An exposed strand edge is a demanding site for a binder: its backbone offers hydrogen bonds only to a partner in close register, while the side chains around it must also be accommodated. On this target, a Micromonosporaceae protein of peptidase inhibitor family I36, those side chains mix aromatic rings with arginines, and acidic loops lie nearby. All structures and binding outcomes here were computed predictions, with nothing measured.

Target sequence: MRTVLKAAAAALATLVAGAALQVTTTGAAQAEWKDCPDRYVCLWGDGNYAGRYRFQPEHDLFVSNIGPAMNDLTTSIWNRTGRKVCFYNDINYQGQLLCLDGGGSTANVGAGANDRISSFQPF

Starting minibinder, 77 residues: QKLNVLKMLGIDENNPAQVKIAERVKKIMEKYPYITLDAEPDGDDIEIEVAYKKDGKTVTVEYWIEDGEVKSKVTVQ

Structure prediction before any mutation:
């Protein structure tokens, strides 16, 4: 089981050294909004669908514990399923924070829900 | 099926160890088409966890890279 890591894979480069640095983007392909598969709920640790991610298929949407790697990290979500999905502060679906209808997305879950999601289930 | 596994996983196609992880995940998806992915897509620190249901249990496979070699761990719960 992996301890929680911050998803800091984004371009660090904007801060470096003056000149220049832009990211030498030659390496890593990062998971993006368009990489969320059809019929999945996709959660990301950073806003705008970036960072550490969890992609959960529509046939397994009762997630009573998102696990320590993503726990308290989720900032953006895309619900590519046909079902409404609600997201909760505590494990076992306690403390509802927000819901997304099928097809819904949010680039930022907002201050009241940011970094708090521990479980989710469909309706 | 028509899923680009490299792209779905955020794999750098120029990194042979990351490509090998993608090939292993692809083999899992050929048998279990709907998997859970939980991943840190961070270049040399890439870590991918794949989970699927089998006979009422959750099978979890973790992949990571140490010294250019793919490592894995399987857990069944």
């Amino acid at each position: 089981m992996r301890t929680v890591l911050k998803a800091a894979a984004a371009a660090l480069a904007t801060l470096v050294a003056g000149a220049a640095l832009q990211v030498t983007t030659t390496g890593a392909a990062q998971a993006e909004w368009k990489d969320c598969p059809d019929r999945y709920v996709c959660l990301w640790g950073d806003g705008n669908y970036a960072g550490r991610y969890r992609f959960q298929p529509e046939h397994d949407l009762f997630v009573s514990n998102i696990g320590p790697a993503m726990n308290d990290l989720t900032t953006s979500i895309w619900n590519r399923t046909g079902r409404k999905v609600c997201f909760y502060n505590d494990i076992n679906y306690q403390g509802q924070l927000l819901c997304l209808d099928g097809g819904g997305s949010t680039a930022n879950v907002g201050a009241g829900a940011n970094d708090r999601i521990s479980s989710f289930q469909p309706f | 099926q028509k899923l680009n596994v490299l792209k779905m996983l955020g794999i750098d196609e120029n990194n042979p160890a990351q490509v090998k992880i993608a090939e292993r995940v692809k083999k899992i998806m050929e048998k279990y088409p709907y998997i859970t992915l939980d991943a840190e897509p961070d270049g040399d620190d890439i870590e991918i966890e794949v989970a699927y249901k089998k006979d009422g249990k959750t099978v979890t496979v973790e992949y990571w890279i140490e010294d250019g070699e793919v490592k894995s761990k399987v857990t069944v719960q």

The binder's first strand paired with the target's through two backbone links, binder Leu37 to target Phe55 and binder Ala39 to target Tyr53. Each round altered the parent sequence, meaning the best design so far, and was compared with it.

Round 1 introduced L9F in the binder's first helix, where Leu9 grazed target Tyr53. Scored the variant; predicted verdict: detrimental. No reliable pose emerged, so crowding by the larger ring was only a conjecture.

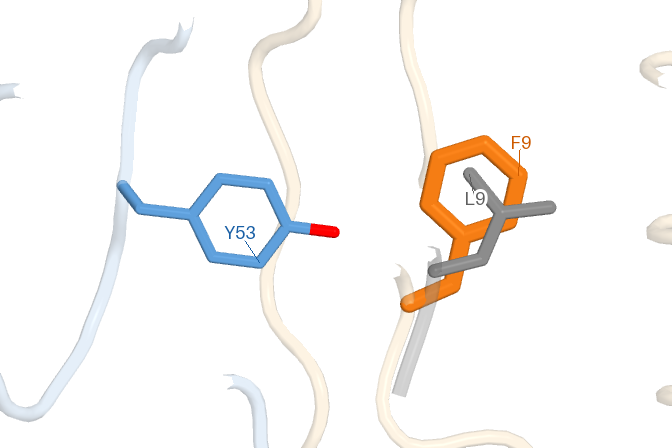
L9F overlaid on the parent's pose near target Tyr53, with the old side chain gray, the new one orange and target residues blue. The close-ups each come from a single predicted structure, whose polar contacts are dashed; the description keeps to bonds found in a majority of the models.

Round 2 made Y34L in a binder loop, where the tyrosine rested against target Pro57 and His59. The mutation severely compromised predicted affinity. The model could not place this variant with confidence; leucine probably lacked the broad, flat face needed to cover those target rings.

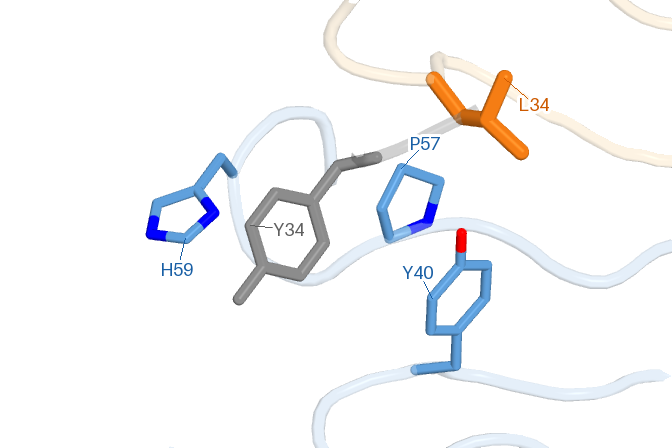
Y34L overlaid on the parent's pose, with target Tyr40, Pro57 and His59.

Round 3 tested A39D at the strand alanine that both paired with and lay against target Tyr53. For this binder, the substitution was predicted to hinder binding greatly. No dependable pose resulted. A larger, charged group may have been hard to bury where the two backbones met.

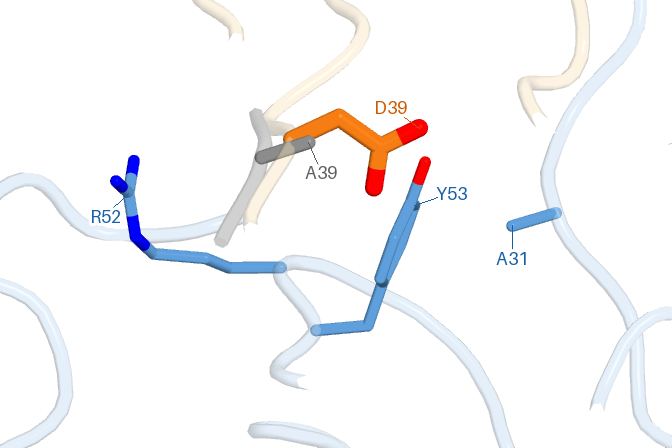
A39D overlaid on the parent's pose, with target Arg52 and Tyr53.

Round 4 shortened a helix lysine that touched target Asp35, through K7S. The computed verdict was inconsequential, and the parent sequence stayed. In a shifted pose, the serine hydrogen-bonded to the same aspartate, suggesting that a positive charge was dispensable here.

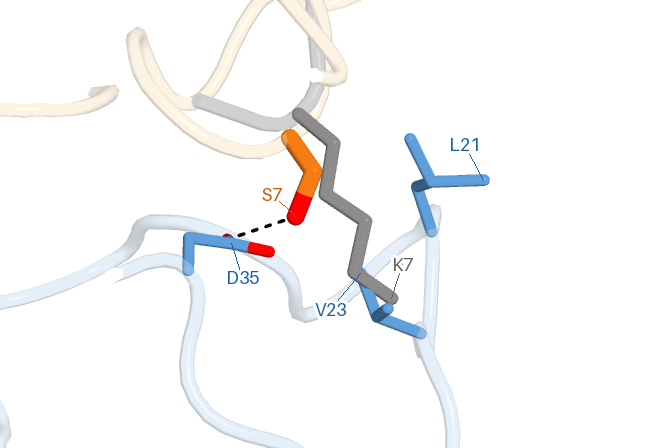
K7S in the variant's pose, with target Leu21, Val23 and Asp35.

Round 5 placed G10Q in the loop after the first helix, where the glycine only brushed target Ala29. The mutation greatly boosted predicted affinity and entered the parent sequence. The binder adopted a different pose, with Gln10 hydrogen-bonding to the backbone of target Gly51 and lying against target Tyr53. The long polar side chain plausibly supplied an anchor that glycine could not.

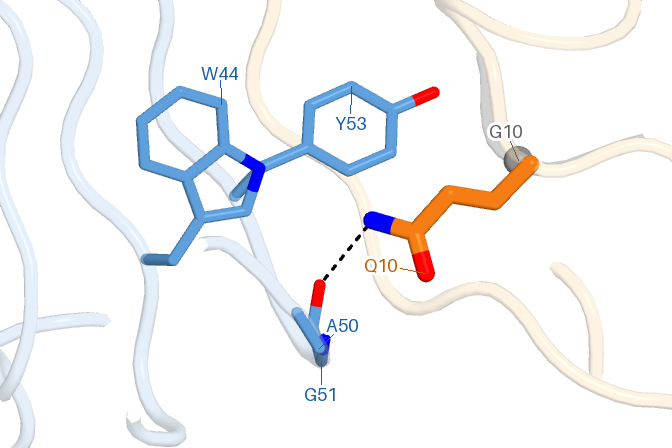
G10Q in the variant's pose, with target Trp44, Ala50, Gly51 and Tyr53.

Round 6 reversed a charge on the binder's fourth strand with K73E, at a lysine with no lasting target contact. The substitution was binding-neutral in the model and was left behind. The pose shifted, but the glutamate also stayed clear of the target, which likely explained the indifference.

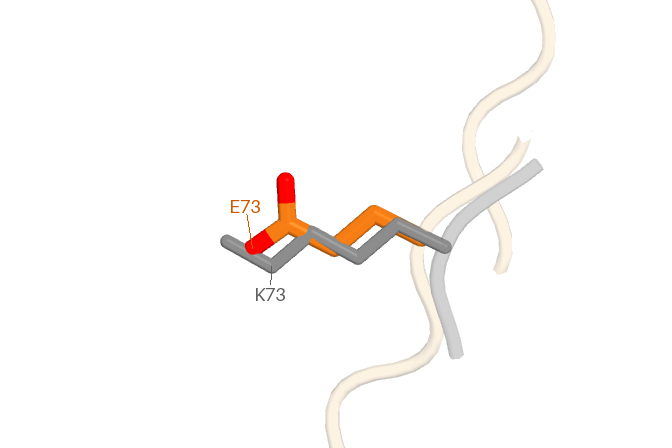
K73E, with no target residue close enough to draw.

Round 7 tried L37Q at the strand leucine that paired with and packed against target Phe55. Scored the variant; the prediction was detrimental. Glutamine preserved those contacts and added a hydrogen bond to target Tyr53, but the pose moved and binder Gln10 lost its bond to target Gly51. Despite new contacts elsewhere, a polar amide seemed a poor match for this aromatic patch.

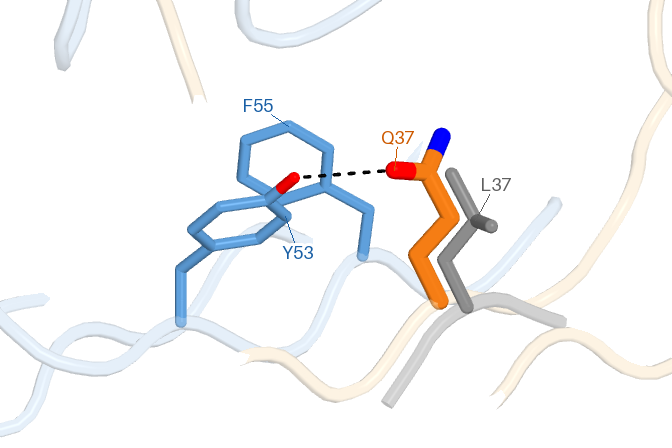
L37Q beside target Tyr53 and Phe55.

Round 8 removed the methyl group that lay against target Tyr53, through A39G. The mutation raised predicted affinity and was carried forward. Gly39 kept the backbone pairing in a shifted pose, although it and binder Gln10 no longer packed against that tyrosine. Lost contacts did not explain a gain, but together with A39D the result suggested that space here was tight.

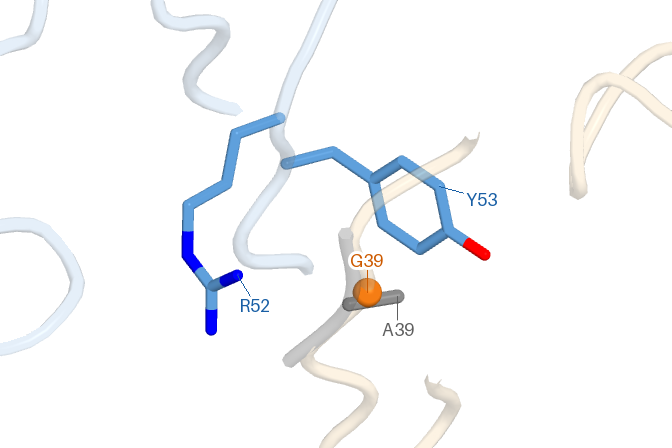
A39G beside target Arg52 and Tyr53.

Round 9 introduced E40P at the strand glutamate that leaned on target Arg52 and formed a salt bridge with it. For this binder, proline was expected to hinder binding severely. Its backbone hydrogen-bonded to target Arg52 and it touched target Tyr53, while binder Pro41 lost contact with that tyrosine. The salt bridge was gone, but proline's constrained backbone and missing amide hydrogen could themselves have disturbed the strand.

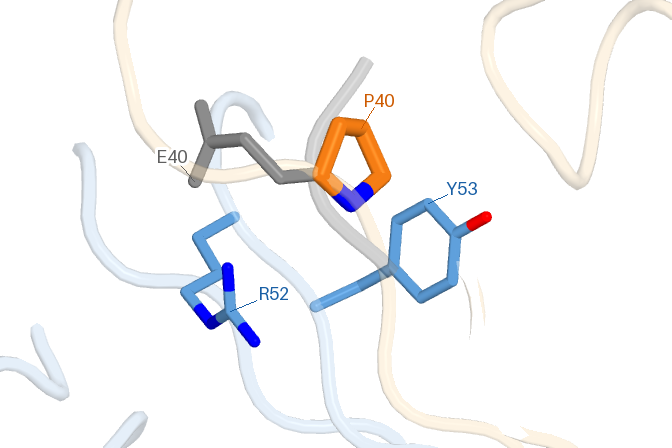
E40P beside target Arg52 and Tyr53.

Round 10 combined I35P, D38V and D42K. Loop residue Ile35 had made a backbone hydrogen bond to target Tyr40, strand residue Asp38 had formed salt bridges with target Arg52 and Arg54, and loop residue Asp42 had no regular partner. The computed verdict was beneficial, and all three joined the parent sequence. Pro35 kept the hydrogen bond, Val38 rested against target Arg54, and Lys42 remained free. Binder Tyr34 exchanged target Pro57 for Arg39 and Tyr40, and binder Gln1 reached target Asp38. A stiffer loop may have helped, but no single substitution could be credited.

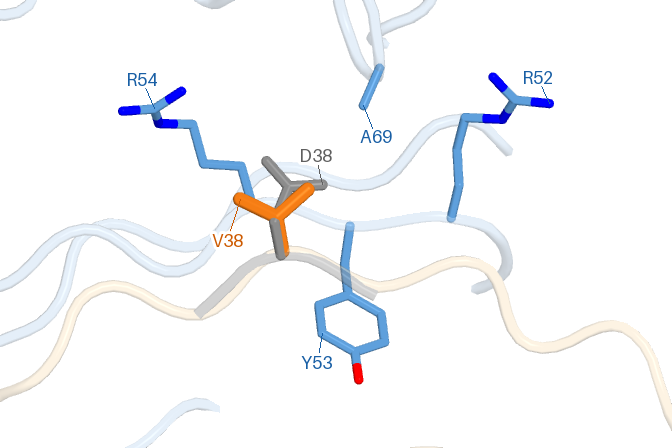
D38V with target Arg52, Tyr53, Arg54 and Ala69.

Round 11 returned with K7E to the lysine touching target Asp35. The mutation spared predicted affinity and was not retained. Glutamate lay against the aspartate despite their like charges, and binder Gln1 lost its packing against target Asp38. As with serine, charge appeared to matter little here.

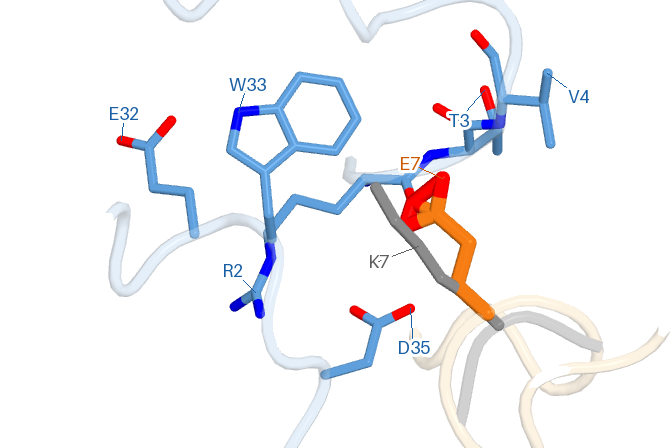
K7E with target Glu32, Trp33 and Asp35.

Round 12 made P33I at a loop proline in faint contact with target Tyr40. For this binder, the substitution was predicted to be a major hindrance. No trustworthy pose was found. So faint a contact could hardly explain the loss; isoleucine, branched next to the backbone, may have distorted the loop.

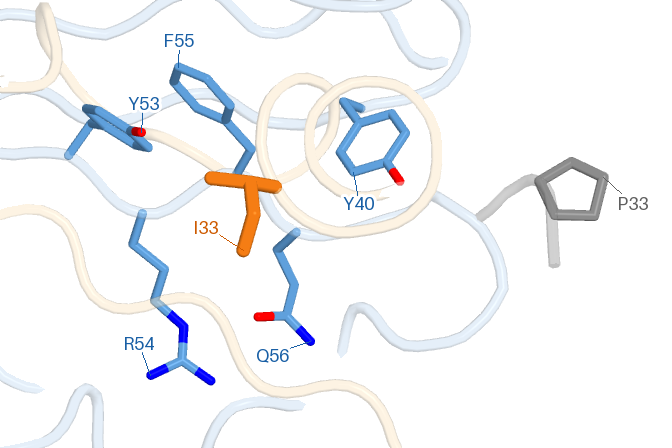
P33I overlaid on the parent's pose, with target Tyr40, Phe55 and Gln56.

Round 13 applied Q1N to the terminal glutamine, which touched target Pro37 and Asp38 and hydrogen-bonded to the latter's backbone. Scored the variant; predicted verdict: inconsequential, leaving the parent sequence unchanged. The shorter asparagine held no persistent contact, so these terminal interactions probably contributed little.

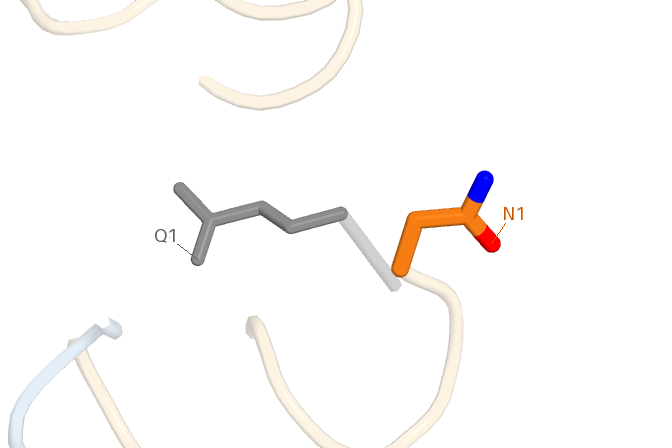
Q1N in the variant's pose, with no target residue close enough to draw.

Round 14 revisited the glutamate bridged to target Arg52, with E40M. The mutation left modelled affinity about the same and was set aside. Methionine still lay along the arginine, without a salt bridge. This suggested that the proline's penalty had come from its backbone rather than the missing charge.

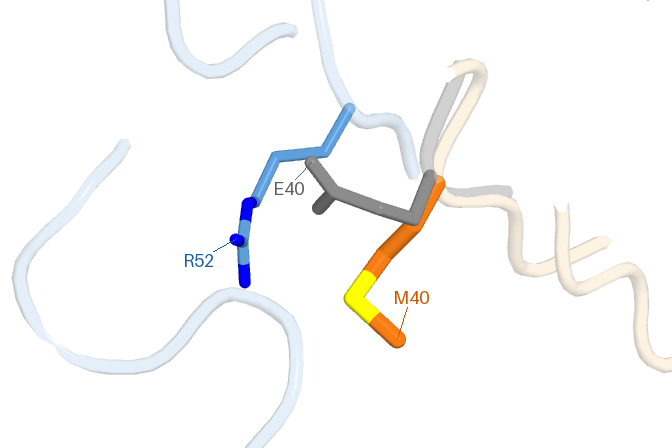
E40M beside target Arg52.

Round 15 tested V38K at the strand valine resting on target Arg54. The substitution was predicted to be binding-neutral and was not adopted. Lysine kept the packing despite the neighbouring positive charge, while binder Thr36 lost its hydrogen bond to target Gln56. A flexible chain could presumably turn its charged tip toward solvent.

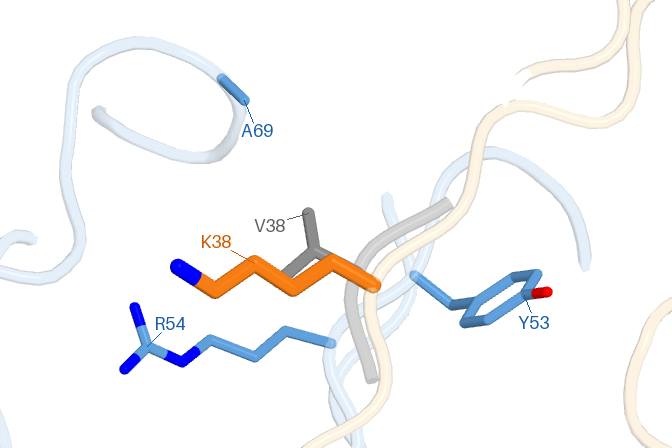
V38K with target Tyr53, Arg54 and Ala69.

Round 16 made P35L at the loop proline whose backbone bonded to target Tyr40. The computed verdict was detrimental. Leucine preserved that bond, but binder Tyr34 slipped from target Tyr40 back to Pro57. Proline's rigidity had likely helped to position the neighbouring tyrosine.

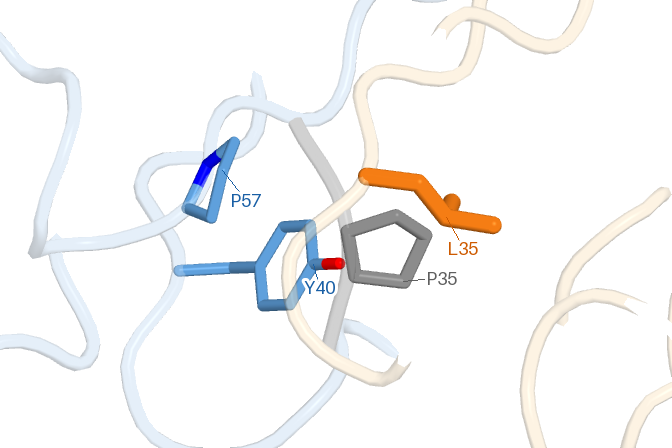
P35L beside target Tyr40 and Pro57.

Round 17 enlarged the leucine paired with target Phe55, through L37F. The mutation spared predicted affinity, and the parent sequence stood. In a shifted pose, phenylalanine kept the pairing and touched both target Phe55 and Tyr40. Set against L37Q, this implied that hydrophobic character mattered more than exact shape.

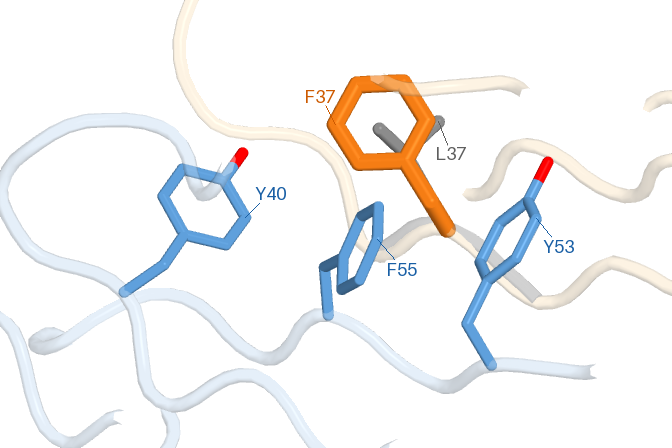
L37F in the variant's pose, with target Tyr40, Tyr53 and Phe55.

Round 18 combined P33F, L37F and E40K, replacing residues that respectively skimmed target Tyr40, paired with target Phe55 and bridged to target Arg52. For this binder, the set was predicted to be binding-neutral, and it was not kept. Phe33 reached target His59, Phe37 again touched target Tyr40 and Phe55, and Lys40 lay against target Arg52 despite their like charges. Position 33 thus seemed able to do without proline, although opposing effects could have cancelled.

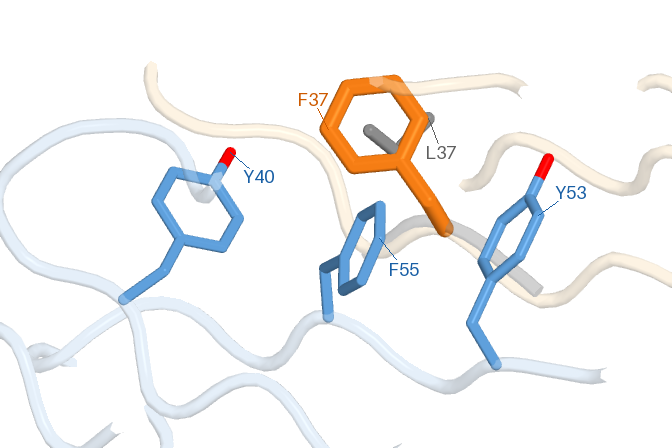
L37F within the triple variant, with target Tyr40, Tyr53 and Phe55.

The best design was the round 10 variant, carrying G10Q, I35P, D38V, A39G and D42K. It had a confidently modelled interface and was predicted to bind far better than the starting binder.

Final sequence: QKLNVLKMLQIDENNPAQVKIAERVKKIMEKYPYPTLVGEPKGDDIEIEVAYKKDGKTVTVEYWIEDGEVKSKVTVQ

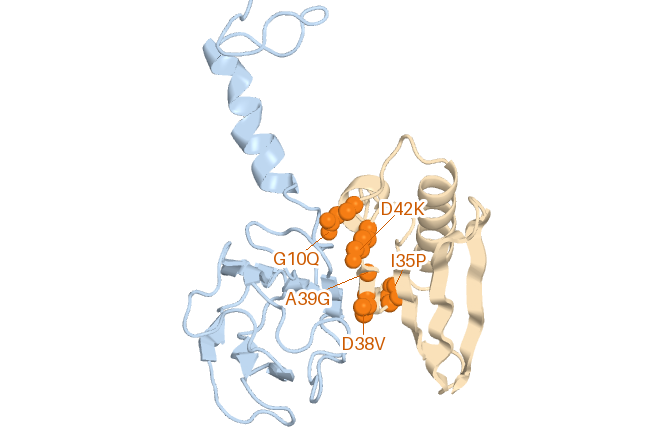
The final complex, with the target pale blue, the binder pale orange and side chains that differ from the start as orange spheres.

The predictions favored a binder strand paired with target Tyr53 and Phe55, using glycine at binder position 39 and a hydrophobic residue, leucine or phenylalanine, at 37. On one flank they favored Gln10 reaching the backbone of target Gly51; on the other, aromatic Tyr34 against target Arg39, Tyr40 and His59, followed by Pro35. Charge complementarity counted for little at binder positions 7, 38 and 40, where neutral and like-charged side chains were accommodated. The substitutions to avoid, according to the model, were aspartate at 39, proline at 40, leucine at 34 and isoleucine at 33, with smaller penalties for phenylalanine at 9, glutamine at 37 and leucine at 35.